Student: The target is an MPN domain-containing protein from Alphaproteobacteria.

Target sequence: MKIEVSSNVVSMLLGEAQAAYPSECCGILLGTGARIVEARAARNVHDAPEQHFEIDPQALVDAHRAARQGGLQVLGYYHSHPNGLARPSSTDRAQAARDGSVWAIITADRITLWRSGDAGFEALPYEVAPR

Starting binder: QALYQLTARGIPYLFENVKEAFKEVKTEKIAKKLKKLEKMIDKGKKNGFTNKDKADIMELFLDIMDDIDKEKKKRKKKKNQ

This is the structural model for those sequences.
């Protein structure tokens, strides 16, 4: 099954990465099944936000509580790489839970998606949907 | 689905937040869950948090927040009668 990302999510992610530069932006990917329909921005609470990210843990809790109550499901996470690396860093690989979640990595001009599975990150093809 | 993107630094921050929320709606049931959560966090601080530890902590934290919300609704309804 191929991942779909709504076009408004793509626009939002690229804009957020640009606005946060030189800091990493980060947040949560929401949707149903293989369809990412919303990105929810979170504060990057890391002490060194130009090189690292840490999603505000309250944002993580809020998203999961909403999903328990019938809202959009947490499909994964995103963060930007101001240094232009369009793939997971060694830190990203070390911190990922290997839980099947989708990770979006945003650089200045593109977004790559990755599945965080038992064997680490695997590149994840996706299509941009009009809505 | 349980969230696994918690960090060792984020977990104590969440715990402080839930303790503040608990002050408004103190019940014995919620207090017992908070003691359990505290023990799990203290163990993780000493030994490191595995991915399973983080998942268990998140699930219990979500349960506590749900209980707090239910108690807030119950007290608000009683107050408005």
């Amino acid at each position: 099954m191929k991942i779909e990302v709504s076009s408004n999510v793509v626009s939002m992610l690229l804009g957020e990465a640009q606005a946060a530069y030189p800091s990493e932006c980060c947040g949560i990917l929401l949707g149903t099944g293989a369809r990412i329909v919303e990105a929810r921005a979170a504060r990057n609470v890391h002490d060194a936000p130009e090189q690292h990210f840490e999603i505000d843990p309250q944002a993580l809790v809020d998203a999961h509580r909403a999903a328990r109550q019938g809202g959009l499901q947490v499909l994964g996470y995103y963060h930007s790489h101001p240094n232009g690396l369009a793939r997971p860093s060694s830190t990203d690989r070390a911190q990922a839970a290997r839980d099947g979640s989708v990770w979006a990595i945003i650089t200045a001009d593109r977004i790559t998606l990755w599945r965080s599975g038992d064997a680490g990150f695997e590149a994840l093809p996706y299509e941009v949907a009009p809505r | 689905q349980a969230l696994y993107q918690l960090t060792a630094r984020g977990i104590p921050y969440l715990f402080e937040n839930v303790k503040e929320a608990f002050k408004e709606v103190k019940t014995e049931k919620i207090a017992k869950k908070l003691k359990k959560l505290e023990k799990m966090i203290d163990k993780g601080k000493k030994n490191g948090f595995t991915n399973k530890d983080k998942a268990d902590i998140m699930e219990l934290f979500l349960d506590i927040m749900d209980d707090i919300d239910k108690e807030k609704k119950k007290r608000k309804k009683k107050k408005n009668q």

Tutor: Every structure and every change in binding here is predicted, not measured.

Student: Is there any binding benefit from L3I in the binder?

Tutor: No predicted benefit, and no harm. In the binder's opening loop, L3 rests against target H64, whereas isoleucine only grazes target Y77. Binder L62 also loses target V61. Neither contact seems essential, and the starting design remains our reference.

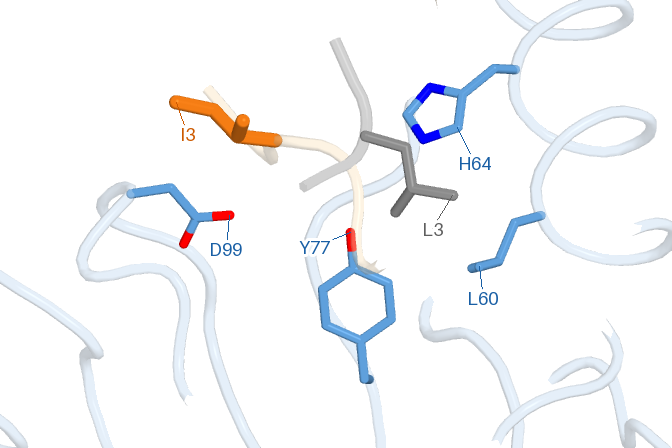
L3I beside target L60, H64, Y77 and D99, with the old side chain gray, the new one orange and target residues blue. The close-ups each come from a single predicted structure, whose polar contacts are dashed; the text counts only contacts that most of the models share.

Student: What is the net effect on binding when the reference takes Y4R?

Tutor: A predicted net loss. The loop tyrosine lies against target A97 and D99, while arginine finds no lasting partner, even though D99 is acidic. We keep the reference.

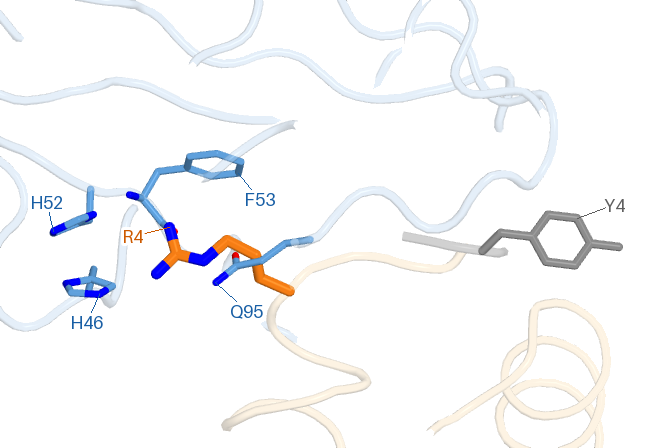
Y4R, with the old binder laid onto the new pose, and target H46, H52, F53 and Q95.

Student: Would N51E make the binder better?

Tutor: Probably, yes. In helix 3, N51 touches target A97, but the glutamate has no steady contact, so its own interactions don't explain the gain. The effect may be indirect: binder Q5 gains hydrogen bonds to the backbone of target Q95 and A97, and the backbone of binder M65 bonds to target R65. This variant becomes the reference.

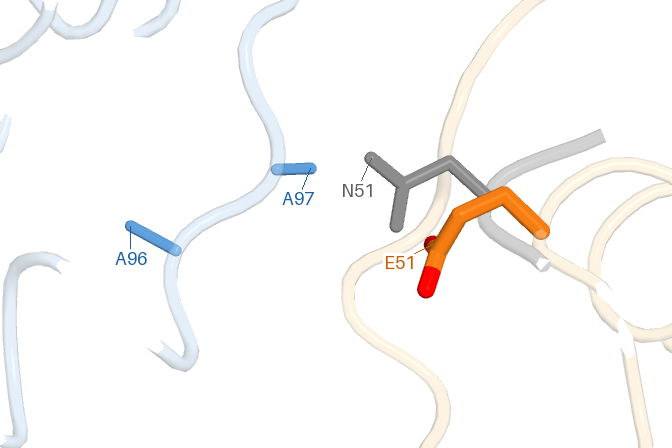
N51E beside target A96 and A97.

Student: Tell me whether the G10A+M58F variant gains or loses affinity.

Tutor: It gains predicted affinity. In helix 1, G10 hardly reaches target E54 and P57, whereas alanine settles against P57. In helix 3, M58 contacts target L60 and V61, and phenylalanine covers V61 and H64. Binder Y13 gains a hydrogen bond to target Q58, though Q5 loses its new ones. Alanine may steady the helix and the ring may fill the nonpolar patch better, but this trial can't divide the credit. Both join the reference.

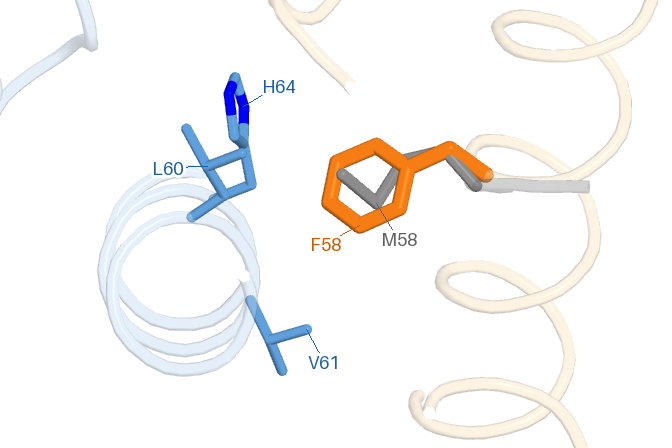
M58F beside target L60, V61 and H64.

Student: Does L3K+F58E+L62T bring any binding benefit?

Tutor: None. It's a severe predicted liability, and we drop it. In the reference, L3 now meets target A97 and D99, F58 covers target V61 and H64, and L62 lies against target H64 and R68. The variant has no reliable bound position, plausibly because charged or polar groups replace so much nonpolar surface.

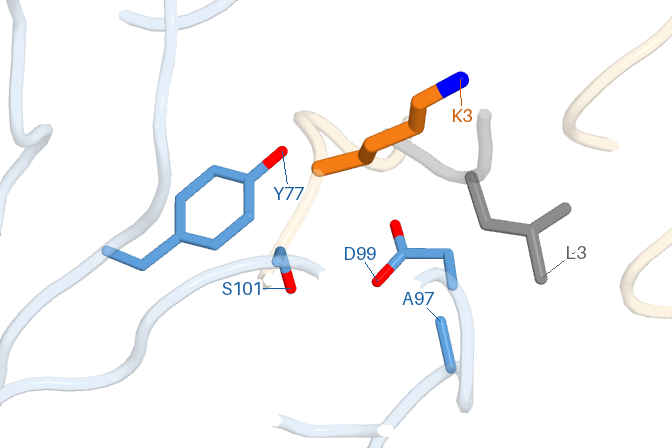
L3K, with the variant laid onto the earlier design's pose, and target Y77, A97, D99 and S101.

Student: What does Q5L+F49Y+M65L do to binding overall?

Tutor: No net effect is predicted. L5 keeps glutamine's contacts with target Y77 and W103 and adds F53. Binder loop position 49 has no steady contact either way, while L65 stays against target R65 and adds a backbone hydrogen bond. Binder Y13 loses target Q58, perhaps offsetting these additions. The reference stands.

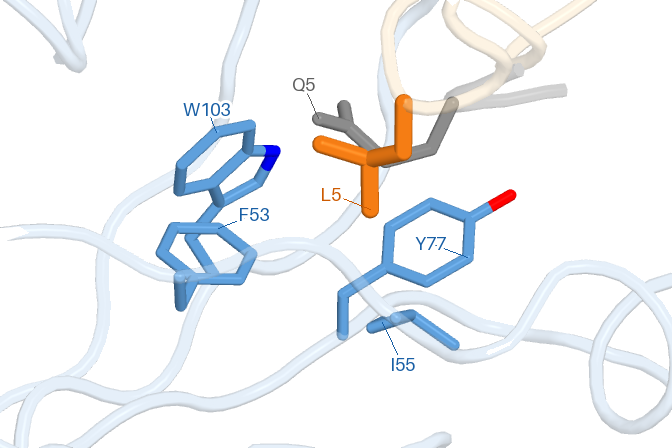
Q5L beside target F53, I55, Y77 and W103.

Student: Would E59D+D66Q improve the binder?

Tutor: Probably not; it looks far worse, so neither is kept. Both original helix 3 residues form salt bridges with target R68. The shorter D59 keeps its bridge, but neutral Q66 scarcely reaches that arginine, and binder D63 loses its bridge too. Thinning this acidic cluster is the likely cause, though neither replacement is isolated.

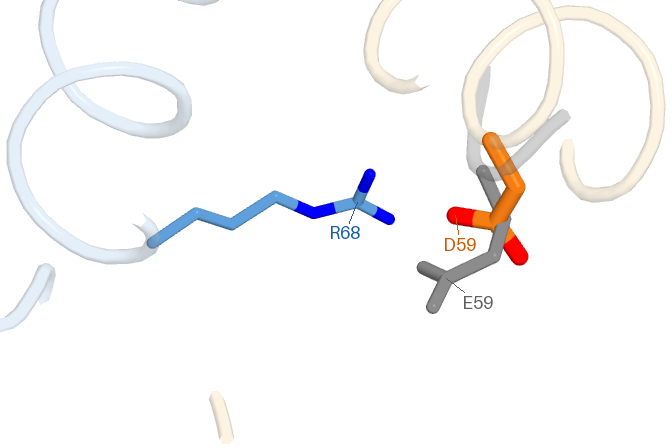
E59D beside target R68.

Student: Does the A10M+D69N variant gain or lose affinity?

Tutor: It loses a great deal of predicted affinity. Methionine keeps alanine's contact with target P57 and adds E54. Binder D69 has a salt bridge to target R65 and a hydrogen bond to target Q69, while asparagine only brushes them. The opening loop also sheds contacts with target D99, W103 and E54. Lost charge, added bulk or both could be responsible. We keep the reference.

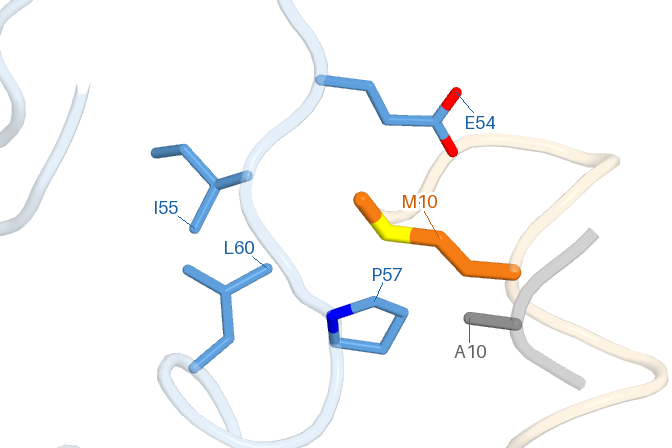
A10M beside target E54, I55, P57 and L60.

Student: Any binding benefit from A2P+Y4A+T7S?

Tutor: Neither benefit nor harm is predicted. Where A2 skims target D99, proline sits against target V74 and S101. Y4, which in this reference leans on target H64, becomes an alanine with only glancing contacts. Serine preserves threonine's hydrogen bond to target E54. The loop seems to trade one contact for another, and the reference holds.

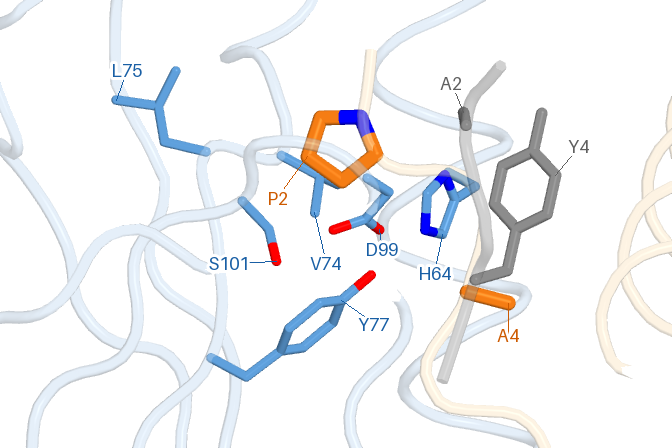
Y4A and A2P beside target H64, V74, Y77, D99 and S101.

Student: What is the net effect of Y4A+Q5L+M65L?

Tutor: None in predicted binding. A4 gives up the ring's contact with target H64, L5 adds target F53 to Y77 and W103, and L65 adds a backbone bond to target R65. Binder Y13 and D69 lose their hydrogen bonds to target Q58 and Q69, respectively. Gains and losses may cancel, and nothing is carried forward.

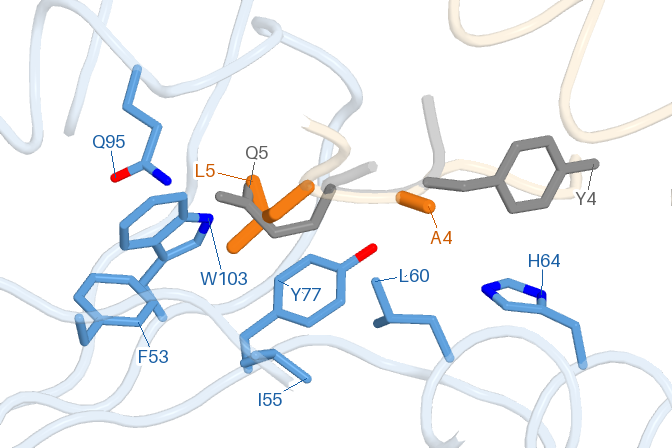
Q5L and Y4A beside target F53, L60, H64, Y77 and W103.

Student: Would F58E alone make the binder better?

Tutor: Probably not; it looks much worse. With the ring gone from target V61 and H64, no dependable complex emerges. Burying a carboxylate against a largely nonpolar patch is probably too costly, and this replacement could by itself account for the result with L3K+F58E+L62T. F58 stays.

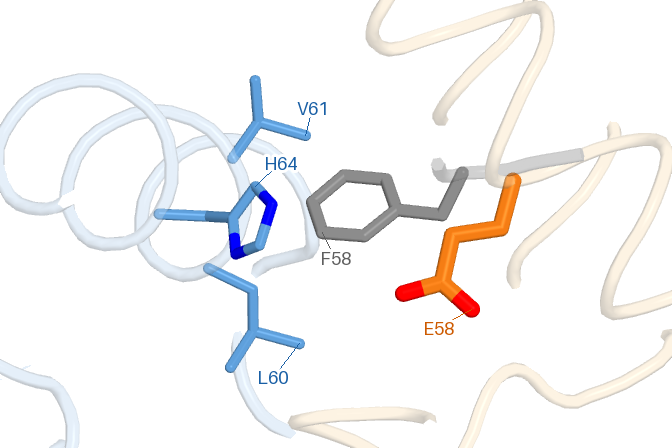
F58E beside target L60, V61 and H64.

Student: Tell me whether A2D+D63Y gains or loses affinity.

Tutor: It is predicted to lose heavily. Binder position 2 merely swaps a faint touch on target D99 for one on H64. D63, however, has a salt bridge to target R68, which tyrosine hardly reaches. Binder Y13 also loses target Q58. The missing bridge is my main suspect, although the replacements come together. Neither is kept.

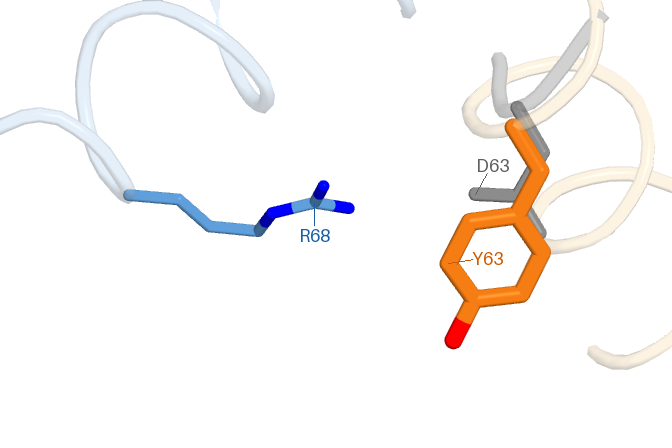
D63Y, with the old binder laid onto the new pose, and target R68.

Student: Is there any binding benefit from R9D?

Tutor: None. It's a predicted liability. From helix 1, R9 forms salt bridges with target D47 and E54. Aspartate holds no stable contact and is presumably repelled by those acids. R9 stays.

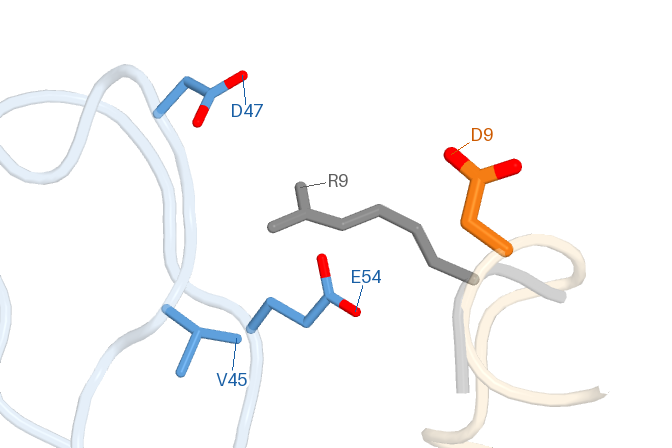
R9D beside target V45, D47 and E54.

Student: What is the net effect when the reference takes A10L+E59L+L62R?

Tutor: A large net loss in predicted binding. The reference has A10 on target P57, E59 paired with target R68, and L62 against target H64 and R68. The variant can't be placed reliably, so its contacts are unknown. Removing an acid and adding a positive charge near that arginine looks unfavorable, and L10 may crowd the proline. The reference is unchanged.

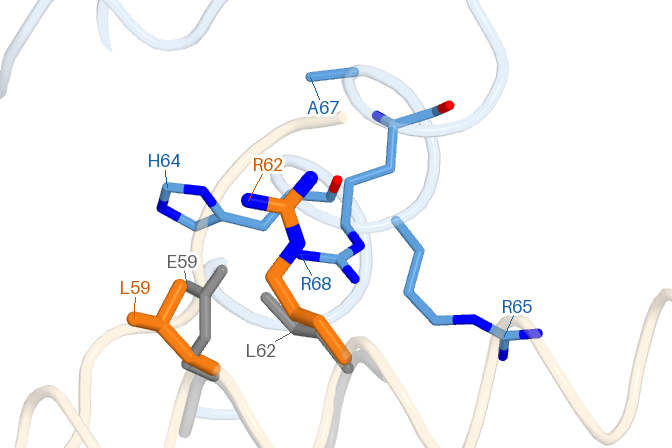
L62R and E59L, with the variant laid onto the earlier design's pose, and target H64, R65, A67 and R68.

Student: Would M65L by itself improve the binder?

Tutor: Probably not; it looks unchanged. Like methionine, leucine lies along target R65, and it adds a backbone hydrogen bond. Elsewhere, binder Q5 gains hydrogen bonds while Y13 and D69 lose theirs. Either nonpolar side chain seems adequate, and M65 remains.

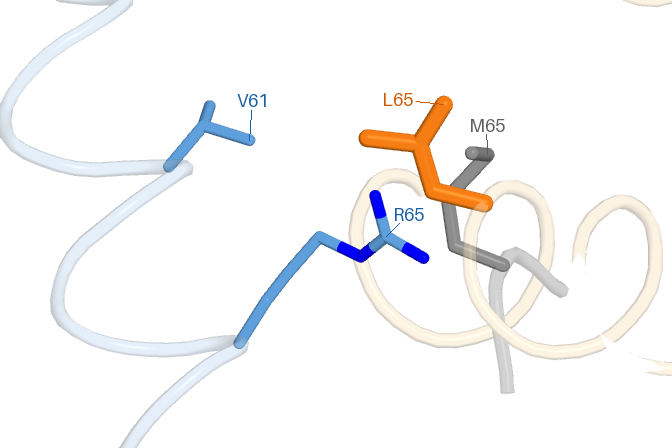
M65L beside target V61 and R65.

Student: Does Y4A+Q5L+T7S gain or lose affinity?

Tutor: It gains predicted affinity and becomes the reference. A4 largely releases target H64, and S7 keeps the hydrogen bond to target E54. L5 extends glutamine's contacts with target Y77 and W103 to F53 and Q95, and its backbone bonds to Y77. Binder A2 now lies against target V74, with a hydrogen bond between their backbones. Smaller neighbors may let the leucine and its loop seat more closely. Each replacement also appears in trials with no net effect, so the combination seems to matter.

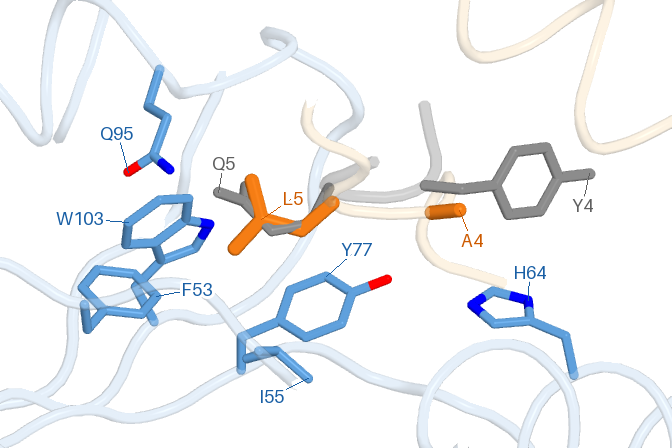
Q5L and Y4A beside target F53, H64, Y77, Q95 and W103.

Student: Which design is best overall?

Tutor: The one carrying Y4A+Q5L+T7S+G10A+N51E+M58F. It is predicted to bind far better than the start, with a confidently modelled interface.

Its sequence: QALALLSARAIPYLFENVKEAFKEVKTEKIAKKLKKLEKMIDKGKKNGFTEKDKADIFELFLDIMDDIDKEKKKRKKKKNQ

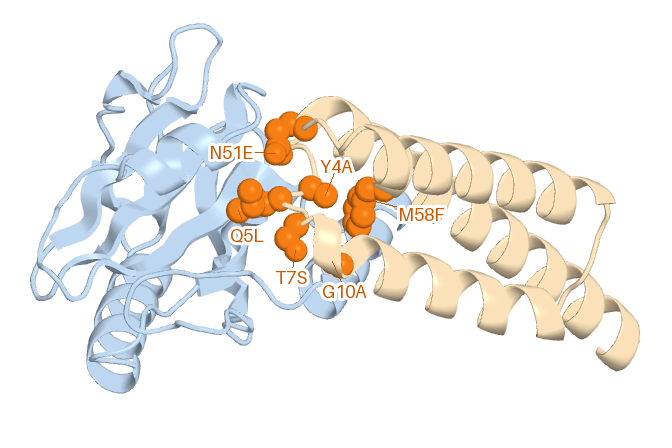
The whole final complex, with the target pale blue, the binder pale orange and side chains that differ from the start as orange spheres.

Student: What does this target want from a binder?

Tutor: In helix 3, the predictions favor a nonpolar center edged with acids. Binder F58, F61 and L62 cover the target helix around L60, V61 and H64, and binder position 65 accepts methionine or leucine. Binder E59, D63 and D66 surround target R68, while binder D69 pairs with target R65. Glutamate is also favored at binder position 51, apparently indirectly.

In helix 1, they favor R9 facing target D47 and E54, with a small A10 against target P57. In the opening loop, they favor L5 among target F53, Y77 and W103, together with alanine at position 4 and serine at 7.

They argue against an acid at binder position 9 or 58, and against arginine at 4. Less certainly, since these replacements come in groups, they also disfavor removing helix 3's acids, making position 62 polar or charged, and enlarging position 10 well beyond alanine.